Interviewer: The target is an AAA domain-containing protein from Eubacteriales, possibly just one domain of it, and the binder is a nanobody of 116 residues.

The target sequence is: MIIRPQYMELLKTYRDVPLVKILTGIRRCGKSTILEMLRDDLLKSGVSTDHIINMRYTSENFDDGMTDKDMYKGIREQMMGNERYYLLLDEVQEIAGWEKAVSSLLEDTNTDIYVTGSNSKLMSSEISTYLTGRYISIPVYTLSFAEYWISKSKAVFHRENF

The starting nanobody is: QVQLQESGGGLVQPGGSLRLSCAASGDISSALALGWYRQSPGKQRELVATITSVGSTNHVYSVKGRFTISRENAKNAWYLQMNSLKPEDTGVYYCHAILSLFLPSWGQGTQVTVSS

Modelled complex:
Amino acid sequence: MIIRPQYMELLKTYRDVPLVKILTGIRRCGKSTILEMLRDDLLKSGVSTDHIINMRYTSENFDDGMTDKDMYKGIREQMMGNERYYLLLDEVQEIAGWEKAVSSLLEDTNTDIYVTGSNSKLMSSEISTYLTGRYISIPVYTLSFAEYWISKSKAVFHRENF
Amino acid sequence: QVQLQESGGGLVQPGGSLRLSCAASGDISSALALGWYRQSPGKQRELVATITSVGSTNHVYSVKGRFTISRENAKNAWYLQMNSLKPEDTGVYYCHAILSLFLPSWGQGTQVTVSS
């Protein structure tokens, strides 16, 4: 899957800003791949594997028995003291009340939080209730036909910022 | 395009204090994030501190307890109060603003030198 370089440049710009980074989009748009690329970038920058918490909420094991409190507790138990952690939380819409858990983690812990979810769930009133002023939404799209053609033609991508 | 201008840098003895100011040419009240970065000789630019529109802050571990970011939306300005300065804080300090999702802006930089 080809990922537009703008997403990684954006995530680097927002890294360590105290806002939840919410990647939205349909399945197969590249959200999970972007999280994997972010994990690799964090490791290259010197972040320890012990300080990256990666959770994928797509199995049936998480659907029926897992609450927002379980989500919070499961993540919190992996943390020591006030150390800095990077939370990469994939498909959070699978956990009812995930917004409350994420809001609590943002307030209670020394973390940089990145989540993925479906467009419809990430535009809900629950985000407004728990995360107003504390998130950015990054819509992720598949490559357009023109962008795919350009990549096969070895087109040069220009930087638009610093 | 909003223009950013740093001021307040200079030469200071270890243990001293400086206050950096960033003045913006336009409204910053709804900016997604405002920040300070620094670049030491031979190193890449690194985050020092950032503040959001709702006042949430993050300070890098090496400056926590010594530096404080703040903002004054009415003056289109934000600040970095730097106390207990150390020689390793030496570098060029840049103010940074994220006005919208894909619209970052950078200042020109101000030199901070901590030396006896």

Where do the two meet?

Designer: Mainly on a target helix carrying L10, T13 and Y14, the following loop through D16, V17, P18 and L19, and a stretch around G133 and I136. The nanobody's CDR3 lies against the helix, CDR2 covers the loop and G133, and L32 of CDR1 touches Y14 and I136. Numbering is sequential along each chain, not an antibody scheme. Every structure and effect here is computed, not measured, with each effect resting on how a prediction model rates the interface.

Interviewer: Each candidate is compared with the parent, the best design so far. We begin with S56N+N58R in CDR2. Both old residues rest on the target's P18, and N58 also hydrogen-bonds to the backbone of D16. What happens?

Designer: Predicted affinity falls sharply, and there is no reliable pose from which to read contacts. Arginine may be poorly placed near the target's R84, which is also positive, but the two replacements can't be separated here.

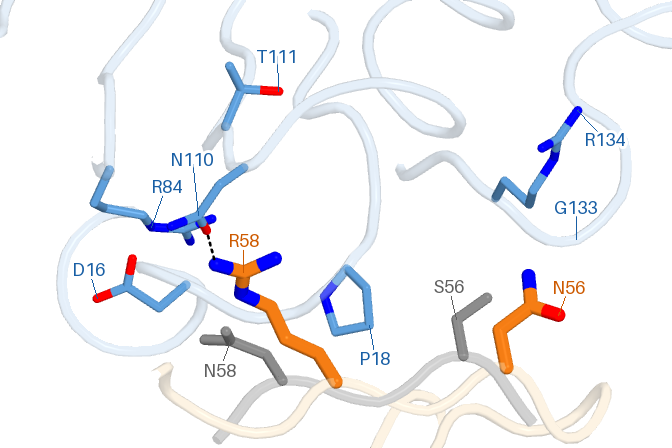
Binder replacements S56N+N58R near target D16, P18 and R84, with old side chains in gray, new ones in orange and target residues in blue. In every panel, a dashed line is a polar contact in that particular model; the text goes by what most predictions agree on, which may be fewer bonds.

Interviewer: What about A33K in CDR1? The alanine only grazes the target's V17.

Designer: The modelled interaction gets much weaker, again without a trustworthy pose. A long, charged lysine probably finds neither room nor a partner beside that hydrophobic valine.

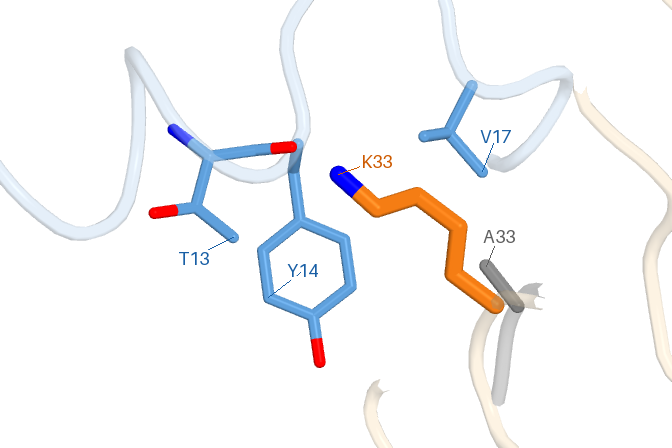
A33K laid onto the parent's pose, with target T13, Y14 and V17.

Interviewer: I98 in CDR3 lies against T13 and Y14 on the target helix. How does I98V fare?

Designer: Predicted binding is greatly reduced, and the model cannot place the nanobody with confidence. Valine is just one carbon smaller, so I infer that isoleucine's full reach matters for packing on the helix.

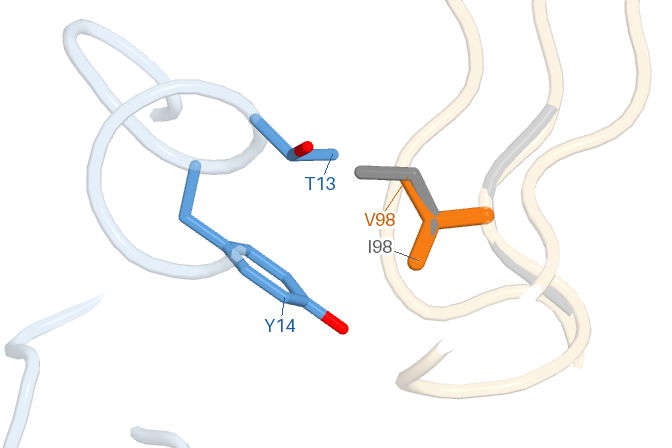
I98V laid onto the parent's pose, beside target T13 and Y14.

Interviewer: Take L101V+L103D, also in CDR3. L101 contacts the target's L10 and Y14, while L103 has no lasting contact.

Designer: Predicted affinity rises, and this becomes the parent. V101 packs against the target's I136 and I138, and its backbone hydrogen-bonds to Y14. The binder's F102 gains contact with P139, and its Y37 bonds to the backbone of T13. D103 stays clear of the target. The shorter valine may seat the loop better against the hydrophobic strand, while aspartate may suit an exposed spot, but neither can be credited alone.

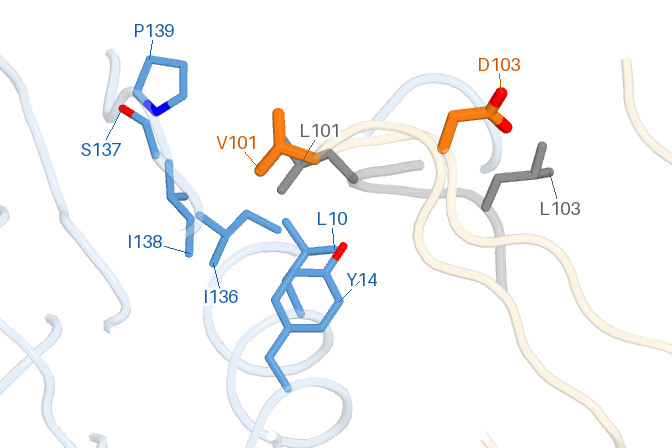
L101V+L103D with target L10, Y14, I136, I138 and P139.

Interviewer: In CDR2, T52 sits on the target's P18 and L19, and V54 on G133. What does T52L+V54L do?

Designer: Predicted binding is essentially unchanged, so the parent stays. L52 keeps the same partners, L54 adds T132, and the binder's P104 settles against L10 and T13. However, the hydrogen bonds from the binder's Y37 and N58 disappear, as does its T50 contact with V17. Gains and losses may cancel.

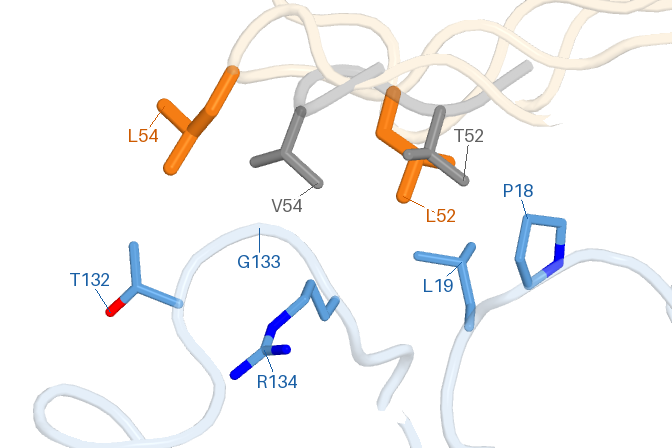
T52L+V54L with target P18, L19, T132 and G133.

Interviewer: And N58Y? That asparagine still touches P18 and bonds to the backbone of D16.

Designer: The modelled interaction gets much stronger, and Y58 is carried forward. The hydrogen bond goes, but tyrosine packs against the target's D16, P18 and R84. An aromatic ring suits proline and the flat end of arginine, so broad, uncharged packing is probably worth more here than that bond.

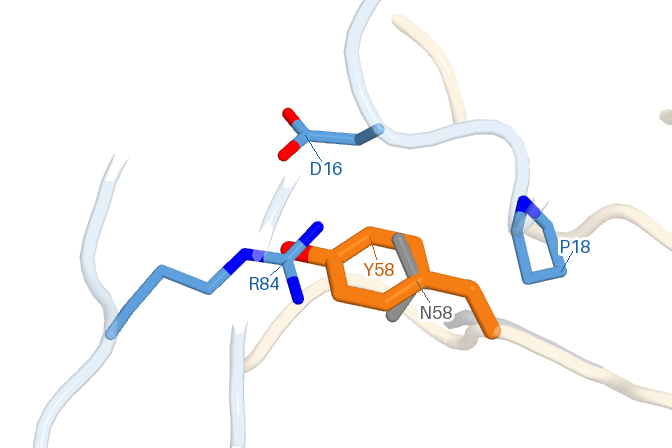
N58Y against target D16, P18 and R84.

Interviewer: P104, in CDR3, just brushes the target's L10 and Y14. What is the effect of P104S?

Designer: The predicted effect is positive, and S104 joins the parent. Serine only skims T13. The binder's I98 gains packing on that threonine, while its H96 loses contact there and Y37 loses its hydrogen bond. These contacts don't clearly explain the gain; removing proline's backbone constraint may let CDR3 settle better.

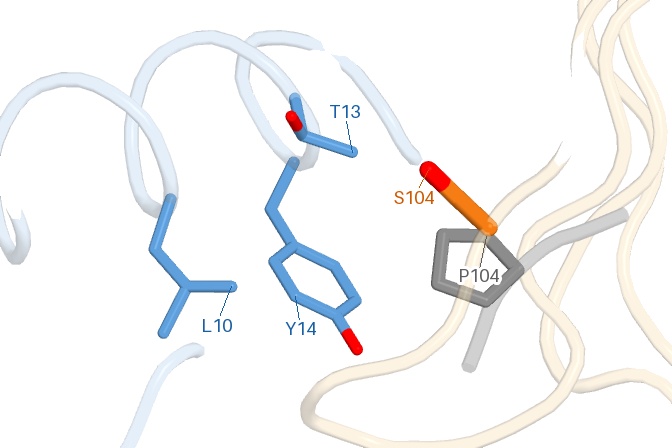
P104S near target L10, T13 and Y14.

Interviewer: S56 in CDR2 leans on the target's P18. Suppose we make S56P.

Designer: Predicted affinity decreases, so serine stays. P56 still touches P18, but the binder's Y58 no longer does. Proline's rigidity may reshape CDR2 enough to draw the tyrosine off that partner.

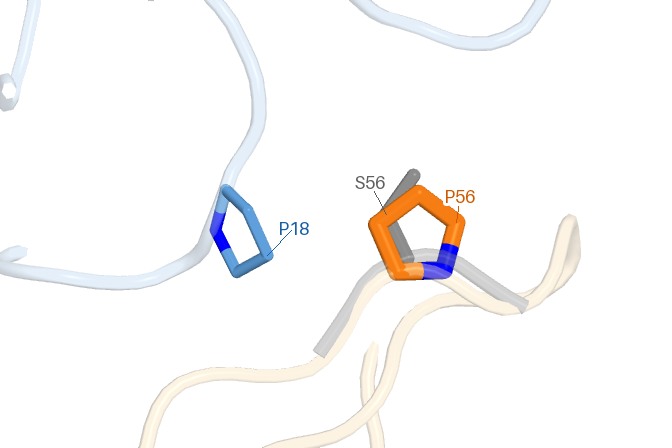
S56P beside target P18.

Interviewer: V101 packs against the target's I136, with a backbone hydrogen bond to Y14. How does V101W compare?

Designer: Predicted binding is strongly reduced. The nanobody takes a different pose, with tryptophan against the target's Q6, Y7, L10, I138, P139 and Y141, and hydrogen-bonded to the backbone of P139. The ring is probably too large for valine's place, and its new contacts don't make up for the lost arrangement.

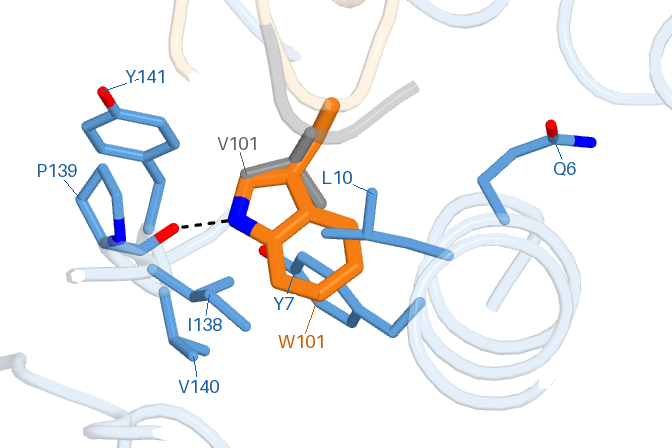
V101W with the parent laid onto the new pose, among target Q6, Y7, L10, I138, P139 and Y141.

Interviewer: What about S56N by itself, replacing the serine that rests on P18?

Designer: The predicted effect is neutral, and the parent is kept. Asparagine touches P18 too, so another small polar residue seems acceptable. That points to N58R as the likelier cause of the drop with S56N+N58R, although the parent has changed since.

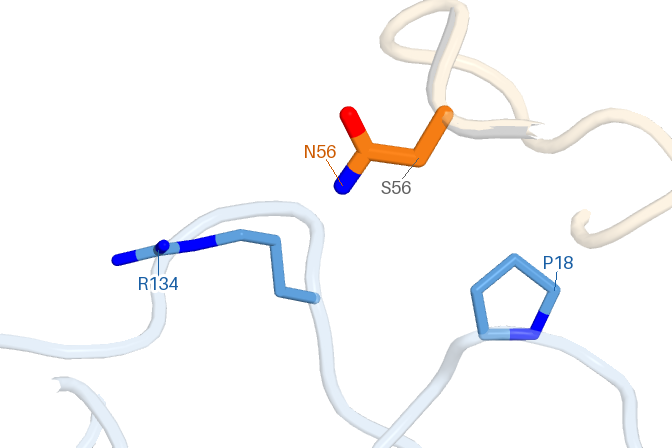
S56N with target P18 and R134.

Interviewer: Consider T52V+S100Y. T52 contacts the target's P18 and L19, and S100 in CDR3 makes a backbone hydrogen bond to Y14.

Designer: Predicted affinity falls steeply. The pose shifts, V52 hardly reaches L19 and Y135, and Y100 holds no stable contact. Valine is about threonine's size, so I suspect the bulky tyrosine disrupts CDR3 beside Y14, but the pair doesn't establish that.

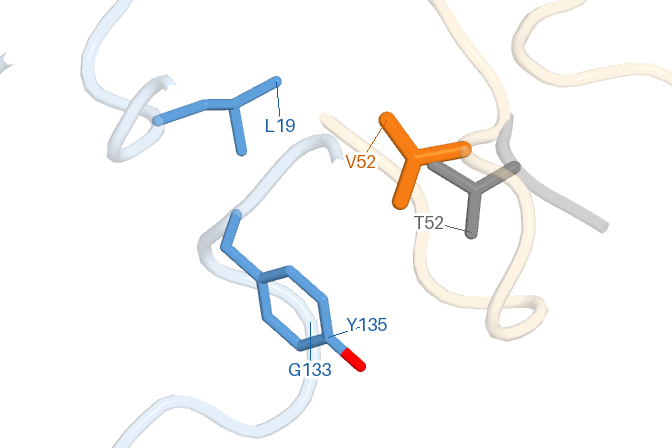
T52V with the parent laid onto the new pose, near target L19, G133 and Y135.

Interviewer: And T52R+S104E? That replaces the same threonine on P18 and L19, plus the serine that skims T13.

Designer: The modelled interaction gets far weaker. In an altered pose, R52 hydrogen-bonds to the target backbone at G133 and Y135, while E104 touches L10 and lies close to the target's E9. Repulsion between the glutamates could contribute, as could putting a long, charged residue where P18 and L19 offer a nonpolar surface.

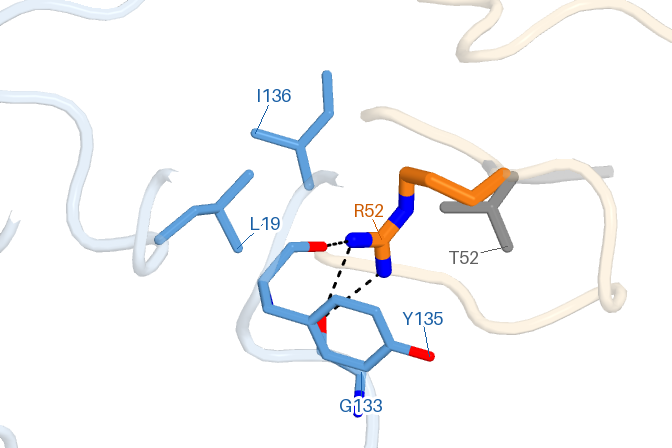
T52R with the parent laid onto the new pose, near target L19, G133, Y135 and I136.

Interviewer: How about V54H+V101N? V54 covers G133, and V101 has its I136 packing and backbone bond to Y14.

Designer: Predicted affinity decreases a great deal. The nanobody binds differently in the model, with H54 on the target's Y135 and N101 making no lasting contact. Polar asparagine is plausibly a poor match for I136, though histidine may share the blame.

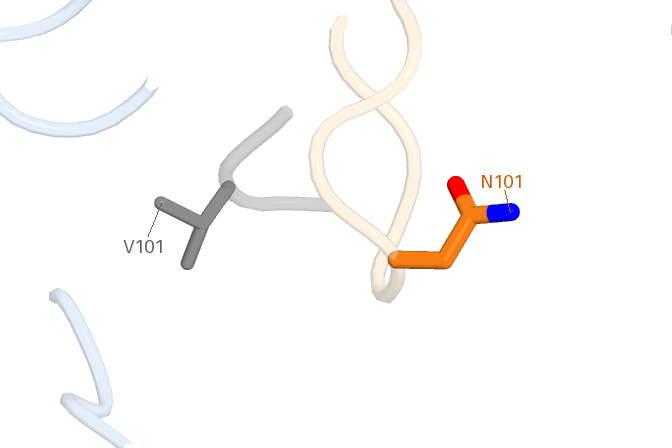
V101N with the parent laid onto the new pose, and no target residue near enough to draw.

Interviewer: Back in CDR1, A33 lightly touches the target's V17. What comes of A33V?

Designer: The predicted effect is strongly negative. V33 does pack against V17, and the binder's V101 picks up I138, but its T50 loses V17 and its S56 loses P18. The extra bulk may push CDR2 off the target loop. Since lysine also fares badly, size looks like the limit here.

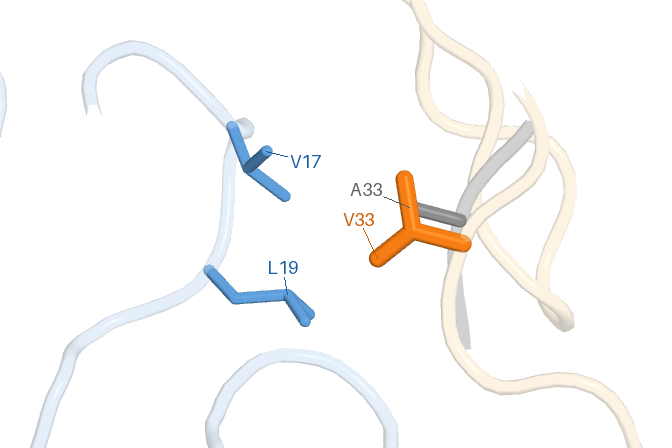
A33V with target V17 and L19.

Interviewer: And V54I, at the CDR2 position that covers G133?

Designer: Predicted binding is about the same, so valine stays. Isoleucine keeps G133 and also reaches the target's R134, with no apparent benefit. Together with the earlier leucine, this suggests some tolerance for aliphatic side chains.

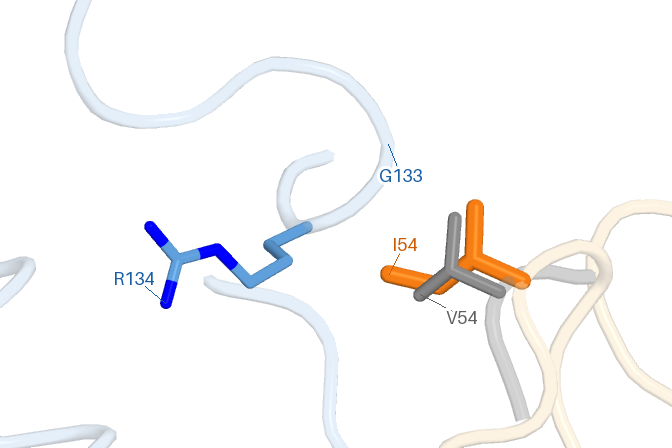
V54I against target G133 and R134.

Interviewer: Which design comes out best overall?

Designer: The one carrying N58Y+L101V+L103D+P104S. Its predicted binding is greatly improved over the start, and its interface is modelled with confidence.

Its sequence is: QVQLQESGGGLVQPGGSLRLSCAASGDISSALALGWYRQSPGKQRELVATITSVGSTYHVYSVKGRFTISRENAKNAWYLQMNSLKPEDTGVYYCHAILSVFDSSWGQGTQVTVSS

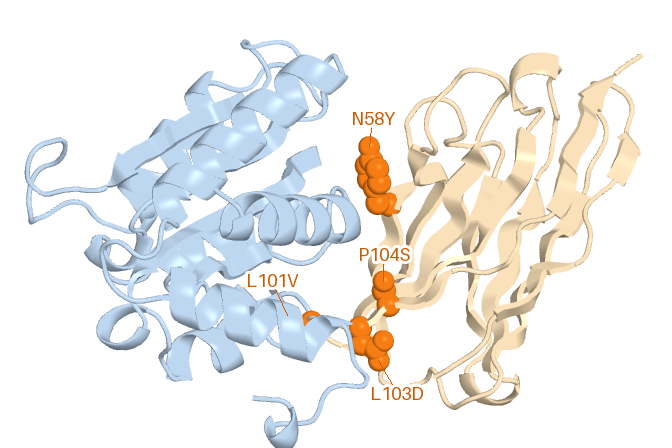
The whole final complex, with the target in pale blue, the binder in pale orange and side chains that differ from the start as orange spheres.

Interviewer: So what does this target want from a binder?

Designer: The predictions favor close, mostly nonpolar packing in two areas. On the target's helix and neighboring strand, they favor the binder's I98 against T13 and Y14, L32 against Y14 and I136, and F102 against L10 and P139. A compact hydrophobic residue at 101 meets I136, and the backbone at 100 and 101 bonds to Y14. Serine is preferred to proline at 104, and aspartate is acceptable at 103, away from the target.

On the target's loop, they favor tyrosine at binder position 58, spanning D16, P18 and R84. Around it, L47 meets D16, T50 meets V17, T52 covers P18 and L19, and an aliphatic residue at 54 covers G133. Position 56 suits a small polar side chain, and 33 should remain alanine.

They argue against enlarging 33, shortening 98, proline at 56 and tryptophan at 101. More tentatively, because these come only in pairs, they disfavor arginine at 52 or 58, tyrosine at 100, asparagine at 101 and glutamate at 104. Extra contacts are not expected to help when they displace the ones that hold this pose.